Mutating a minibinder against a Halosimplex DUF2795 protein

The target is a DUF2795 domain-containing protein from Halosimplex, possibly just one domain of it.

Target sequence: MELELAELGEYLEQFDYPTERDELAAACGGVELRLAEGERNLGDLLAGAHTDRFDSADDAYTAVQNDLPREAVGEPYQSEGEGD

Starting minibinder: PINLAKFAYDLLQATDDPEIQEKYVEEIMRVMEELVPKMDLEYVYDNVLEMNQRIQEMKANGADPERIKRMRRAKRYLFLLYEEELARRKRQQ

Modelled complex:
Amino acid sequence: MELELAELGEYLEQFDYPTERDELAAACGGVELRLAEGERNLGDLLAGAHTDRFDSADDAYTAVQNDLPREAVGEPYQSEGEGD
Amino acid sequence: PINLAKFAYDLLQATDDPEIQEKYVEEIMRVMEELVPKMDLEYVYDNVLEMNQRIQEMKANGADPERIKRMRRAKRYLFLLYEEELARRKRQQ
């Protein structure tokens, strides 16, 4: 399934909140988010969140938003401290 | 350069009338549409991060949930404009 960024907010509203990060990430594992830099798996983006739960759809949206610029910069080794 | 996060915050704080707040969020989004194509995208992204911070502060201070929702709408729209403009600039390179 492919999802445009403009559709992300409505898509995330369909889930019940609060929810555990890893549960939502698993539920979204089949969703590819279309971006300027290419497709990114929504489940992977959610799993990368700095919190272990989302209290609302907006919390999930913000977690995705926070992950996207980091991956768009093309520094995958840096995000985990690997490139230090 | 204009701080879009402060602009949105100040307008939505200027009134308690929900109908006027709704008109203000629409105006905020129109200003963002006009300006983002002319701005440094690193600065636009900094404004998105500042909007996230301001929303968290509003929640922590017990601000009206509907005012927070309107601020979130503006933030999501700014982020959408950022991604669309980034895509447009990449296609031109």

All structures and outcomes here are computed predictions, and none has been tested experimentally.

1. E83→F is predicted to impair binding relative to the starting design, which is the current lead. On the binder's fourth helix, E83 rests against target L5 and hydrogen-bonds to the backbone of target A36, close to the like-charged E37. Phenylalanine keeps L5 and reaches target L68, and binder K90 picks up a salt bridge with E37. The ring cannot make the backbone hydrogen bond, however, and that probably outweighs these additions.

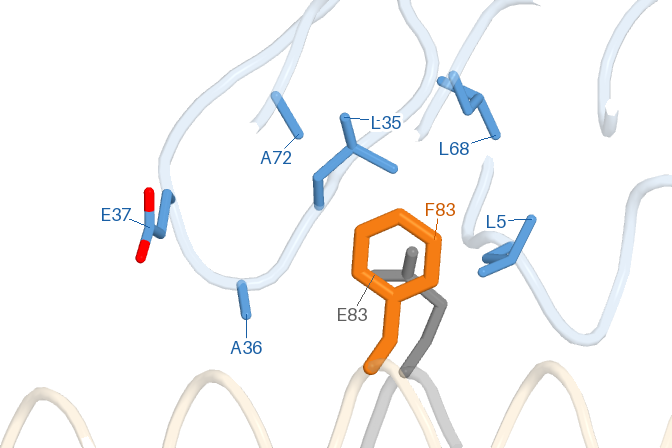
E83→F near target L5, A36, E37 and L68, with the old side chain gray, the new one orange and target residues blue. In every panel, a dashed line is a polar contact in that particular model; the text follows the consensus of the predictions, so the two can differ.

2. E83→Q also gives a predicted loss. Glutamine is about the size of glutamate but neutral, so it removes the like-charge pairing with target E37. It stays against target L5, and binder K90 again pairs with E37, yet the bond to the target's A36 backbone disappears. Both replacements lose that bond, which suggests it is worth more than relief from a nearby negative charge.

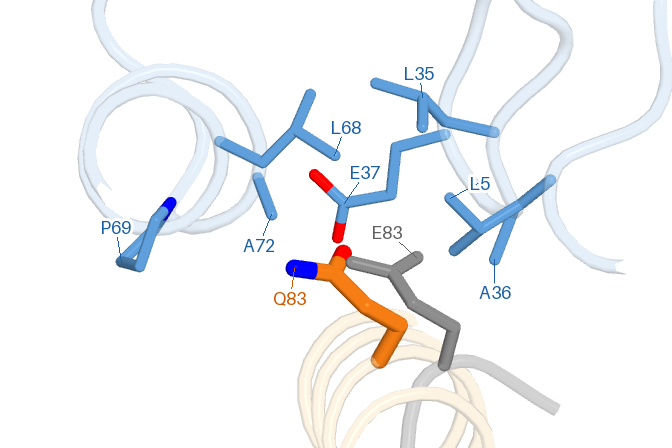
E83→Q with target L5, L35, A36 and E37.

3. With R72→L and F79→N together, predicted affinity is lower. Both sit on helix 4, where R72 forms a salt bridge with target D58 and F79 nestles among target L5, Y61, Q65 and L68. The mutant has no reliable modelled pose. Putting a small polar amide into that largely hydrophobic patch looks costly, but the charge at 72 goes too, so the blame can't be assigned.

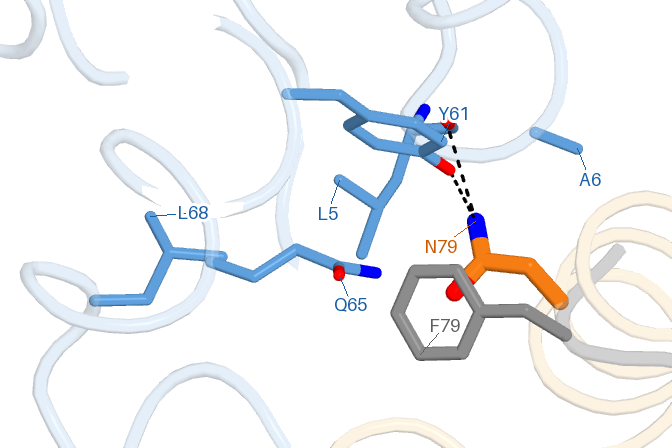
F79→N with target L5, Y61, Q65 and L68.

4. Combining K75→I with F79→Y makes a poorer predicted binder. In the current lead, K75 on helix 4 has a salt bridge to target D58 and a hydrogen bond to target T62. Isoleucine can form neither, while tyrosine adds a hydroxyl to the ring that sits by target L5 and L68. The mutant's placement is uncertain, and either mutation could be responsible.

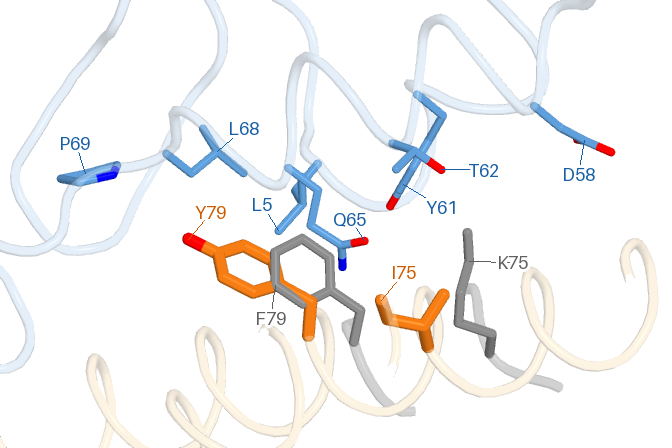
F79→Y and K75→I with target L5, D58, Y61, T62, Q65 and L68.

5. A87→N reduces predicted binding. Late in helix 4, the binder's alanine lies against A36 in a target loop. Asparagine is larger, more polar and less favorable in a helix, so it may fit this close approach badly. That is only an inference, since the mutant yields no dependable pose.

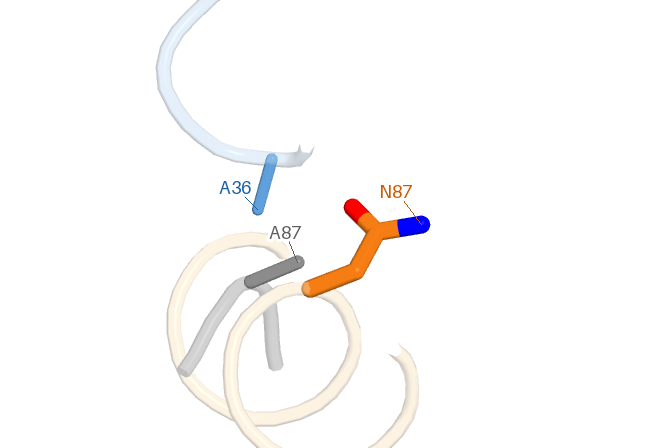
A87→N beside target A36.

6. F79→A produces a large predicted loss. Cutting the side chain back to a methyl removes the ring that spans target L5, Y61, Q65 and L68, and the binder no longer docks convincingly. Because nothing else is mutated, this is good evidence that F79 anchors the modelled interface, presumably by burying nonpolar surface.

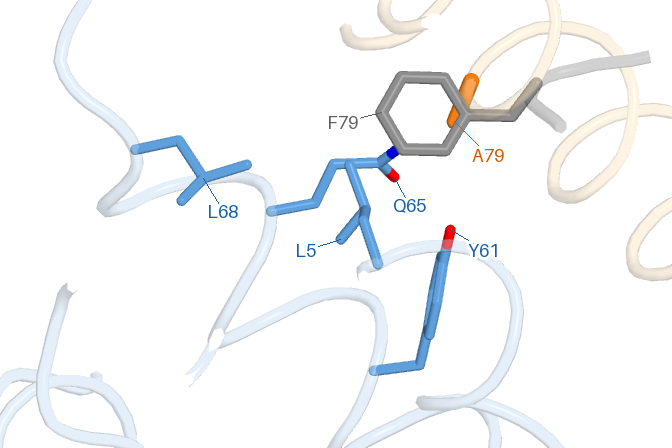
F79→A with target L5, Y61, Q65 and L68.

7. Y45→N plus L86→M leaves predicted binding essentially unchanged, and neither is kept. On helix 3, asparagine still touches target P69, as the tyrosine does. On helix 4, methionine preserves leucine's contact with target A36 and extends to target V73. The retained contacts may explain the tolerance, although a gain at one position could be hiding a loss at the other.

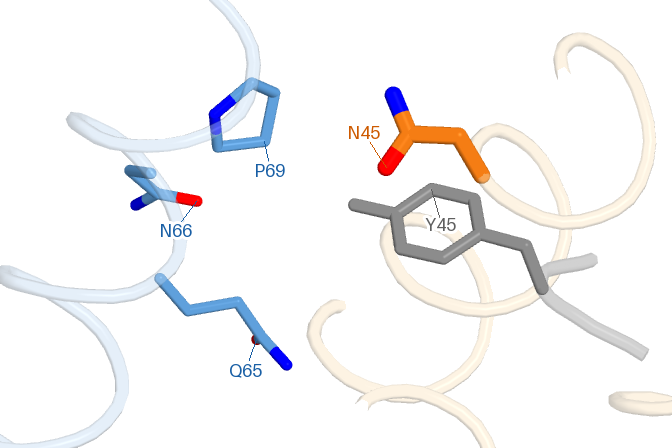
Y45→N with target Q65, N66 and P69.

8. For F79→E, predicted affinity is much lower. The ring between target L5, Y61, Q65 and L68 gives way to a carboxylate, and no trustworthy pose emerges. Burying a charge beside leucines means stripping away its water with little in return. Together with the alanine result, this points to a need for hydrophobic bulk at binder position 79.

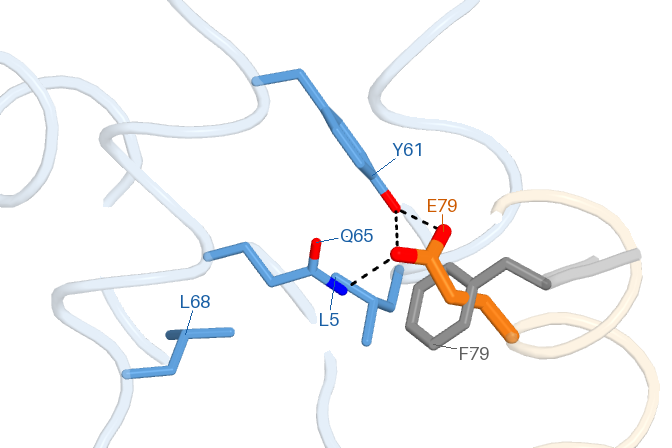
F79→E with target L5, Y61, Q65 and L68.

9. N52→H paired with K75→I is predicted to weaken binding. N52 on helix 3 hydrogen-bonds to target Q65, and a bulkier histidine may not reproduce that geometry. Isoleucine again gives up the lysine's links to target D58 and T62. The docking is too uncertain to read new contacts. Both mutants containing I75 fare poorly, but each carries a second mutation, so its own effect is unresolved.

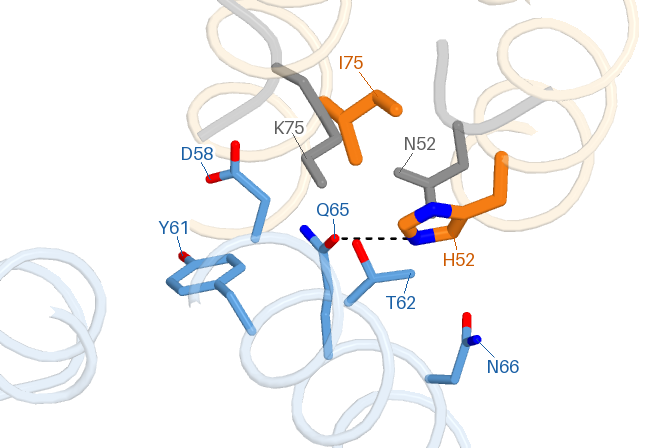
N52→H and K75→I with target D58, T62, Q65 and N66.

10. R76→K with A87→L comes out as a predicted loss. R76 on helix 4 forms a salt bridge with target D58 and leans on target Y61. Lysine retains the charge but lacks the flat guanidinium group that suits an aromatic neighbor. Leucine adds bulk where alanine meets target A36. Either could hurt, and with no well-defined pose I can't distinguish them.

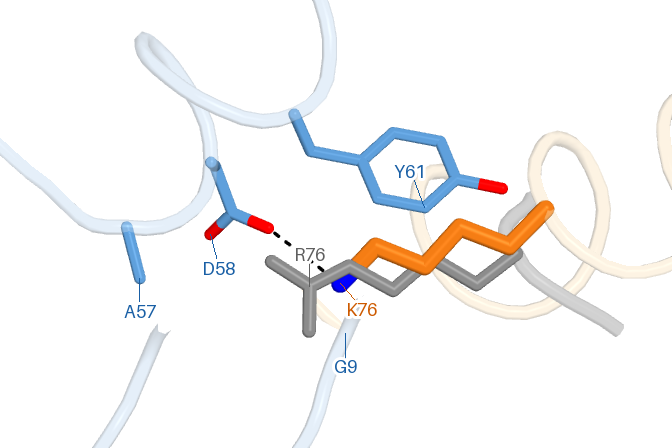
R76→K with target D58 and Y61.

11. V48→Y is predicted to impair binding severely. The compact valine on helix 3 sits against target Q65, which binder N52 and F79 also contact. A tyrosine may simply be too big for this shared space. The mutant has no credible docked arrangement, so crowding remains a likely explanation only.

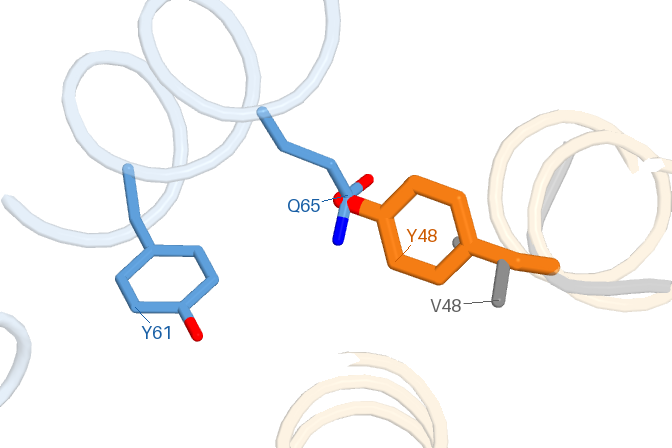
V48→Y, laid onto the earlier design's pose, with target Y61 and Q65.

12. K75→A gives a predicted gain and becomes the current lead. The lysine's salt bridge to target D58 and hydrogen bond to target T62 both go, and alanine only grazes target Q65. Binder V48 also loses its contact with Q65. These contacts don't explain the improvement. Alanine favors helices and takes little room, whereas the isoleucine tried earlier is bulky and β-branched, so a small side chain may let the helix settle better.

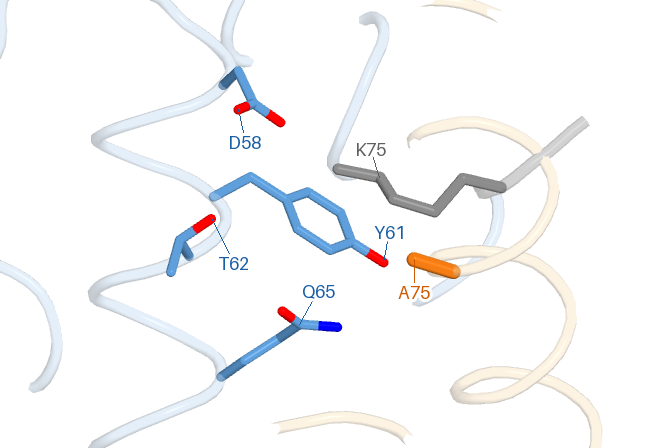
K75→A with target D58, Y61, T62 and Q65.

13. Y82→R, added to the A75 design, improves predicted binding and is carried forward. In the current lead, Y82 on helix 4 hydrogen-bonds to the backbone of target E71. Arginine finds no lasting partner, but the binder shifts its pose. Binder L49 now lies against target N66, binder N52 hydrogen-bonds to that same residue, and binder R72 adds a salt bridge to target D59. The benefit seems to come indirectly, through this repositioning.

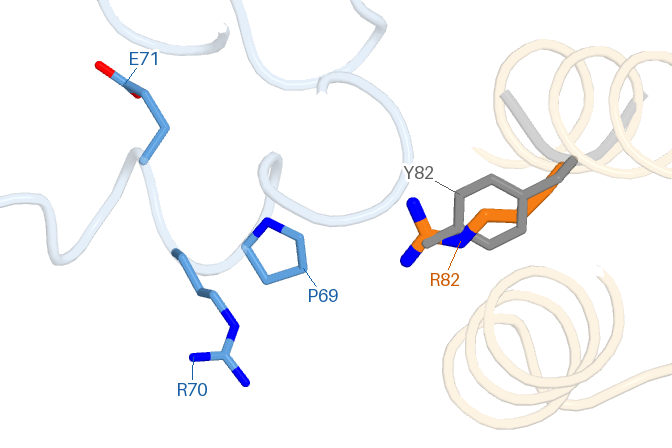
Y82→R with target P69, R70 and E71.

14. Y45→E is a much poorer predicted binder than the current lead, which now carries A75 and R82. In this background, Y45 hydrogen-bonds to the backbone of target Q65 as well as touching target P69. Glutamate keeps only the P69 contact. It is shorter and normally cannot donate a hydrogen bond, and its negative charge may be unwelcome on this acidic target.

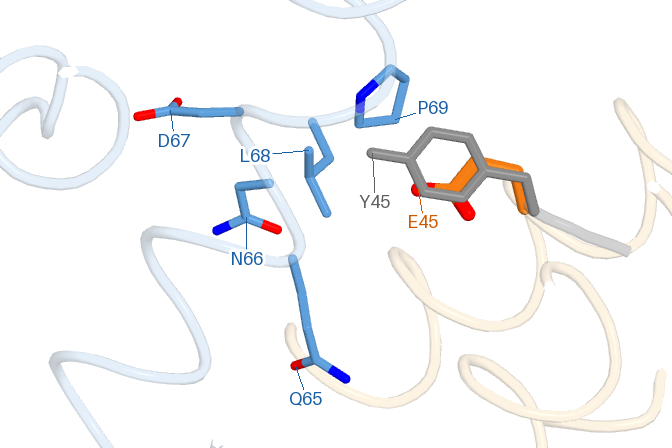
Y45→E with target Q65, D67 and P69.

15. Y45→F likewise brings a large predicted loss. This is the cleaner test, since only the hydroxyl is removed. The ring still meets target P69, and binder K90 gains a salt bridge with target E37, but the bond to the target's Q65 backbone is gone. That bond appears crucial here. The starting design doesn't show it, which may be why asparagine was tolerated in mutant 7, alongside L86→M.

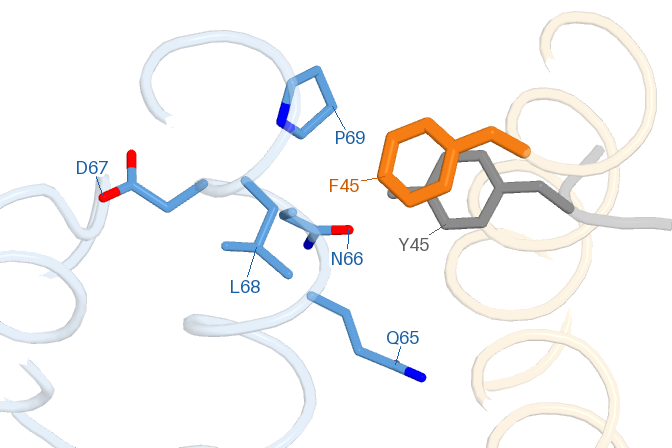
Y45→F with target Q65, L68 and P69.

16. R30→D makes no appreciable difference to predicted affinity and is not kept. Position 30 is on the binder's second helix, and neither residue has a consistent contact with the target. Even a charge reversal seems to matter little this far from the interface.

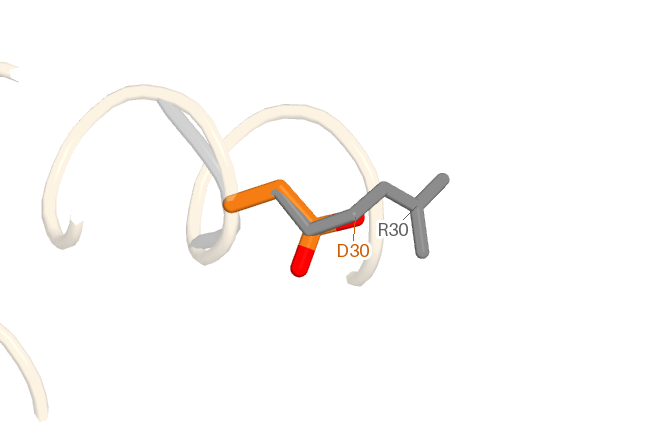
R30→D, with the old binder laid onto the new pose and no target residue near enough to draw.

17. With K90→D, predicted binding is reduced. Near the end of helix 4, the current lead's lysine hydrogen-bonds to the backbone of target A36, while the short aspartate hardly reaches that residue. Binder E83 also ends up close to target E37 again. Losing a hydrogen-bond donor and adding negative charge near an acidic loop plausibly both contribute.

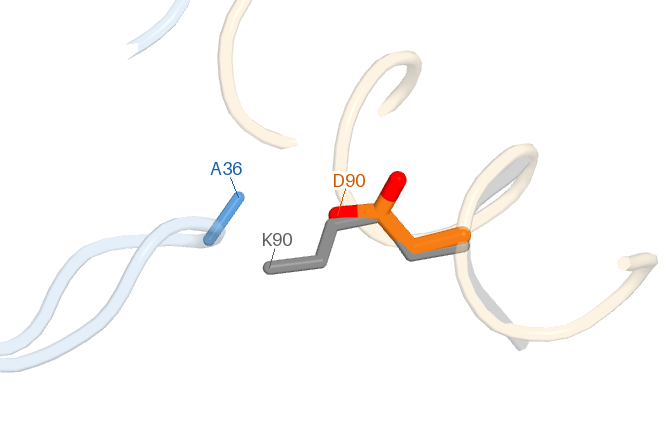
K90→D beside target A36, with the old binder laid onto the new pose.

18. R72→H together with L80→E delivers a large predicted gain, and both enter the current lead. Histidine stays against target D58 but gives up arginine's salt bridges to D58 and D59. Glutamate keeps leucine's contact with target L5 and drops the one with A6. Binder K90 also loses its bond to the target's A36 backbone. The additions are elsewhere: binder Y45 reaches target L68, V48 returns to target Q65, and the A75 backbone hydrogen-bonds to Q65. Better seating around Q65 may explain the result, but neither mutation can be credited alone.

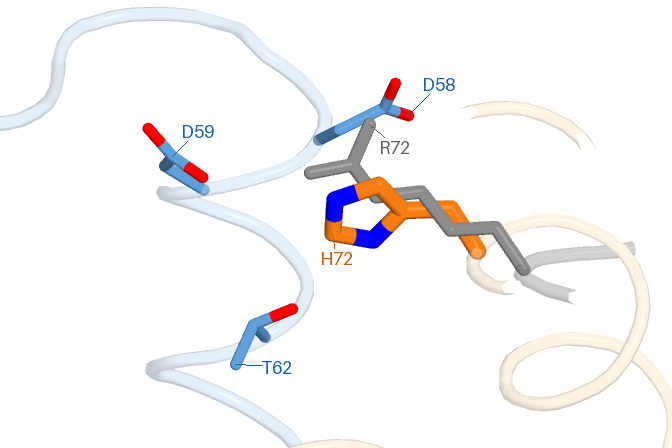
R72→H with target D58, D59 and T62.

19. E83→Y combined with L86→K sharply lowers predicted affinity. In the current lead, E83 contacts target L5 and L35 and hydrogen-bonds to the A36 backbone, while L86 lies against target A36 and E37. Lysine might look like a good partner for E37, yet the mutant cannot be placed with any certainty. The result agrees with the earlier losses at 83, although replacing the nonpolar leucine may contribute too.

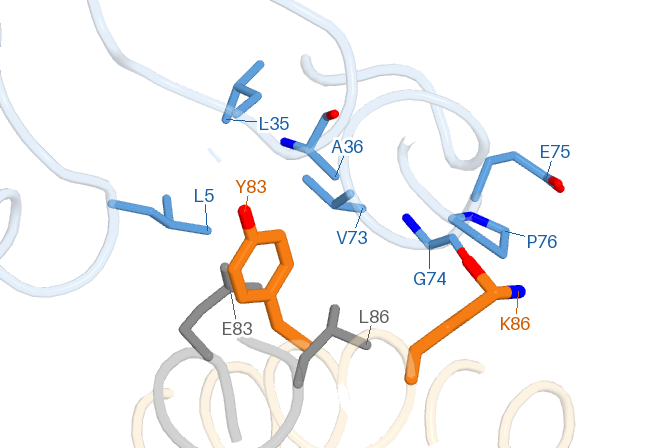
E83→Y and L86→K with target L5, L35, A36 and V73.

The best design overall is mutant 18, which carries R72→H, K75→A, L80→E and Y82→R. Its predicted binding is far better than that of the starting design, and its interface is modelled with confidence.

Final sequence: PINLAKFAYDLLQATDDPEIQEKYVEEIMRVMEELVPKMDLEYVYDNVLEMNQRIQEMKANGADPERIKRMHRAARYLFELREEELARRKRQQ

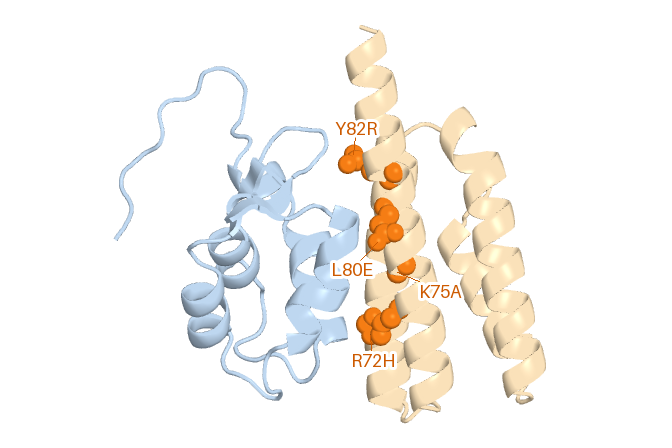
The whole final complex, with the target pale blue, the binder pale orange and the side chains that differ from the start as orange spheres.

For this target, the predictions favor a binder that presents helices 3 and 4, with phenylalanine at 79 filling the patch formed by target L5, Y61, Q65 and L68. Shrinking or charging that anchor is heavily penalized. Target Q65 is the other focal point. It favors tyrosine at binder 45, with the hydroxyl available to its backbone, a compact residue such as valine at 48, and alanine at 75. Binder N52 hydrogen-bonds to target Q65 and N66, though it was never changed alone.

At the target's L35–E37 loop, the predictions favor glutamate at binder 83 for its backbone hydrogen bond, a small alanine at 87, and lysine over aspartate at 90. Leucine or methionine appears acceptable at 86. The final model also pairs binder R76 with target D58, K59 with target D59, and E42 and D46 with target R70, but none of these was tested in isolation.

Avoid bulk at binder 48, loss of the hydroxyl at 45, and replacing E83 merely to escape a like charge. Also avoid assuming that every salt bridge helps: the favored A75 and the H72/E80 pair both give some up, and R82 is favored without a steady contact of its own. The predictions seem to reward how well the two helices sit around target Q65 and its neighboring hydrophobic patch.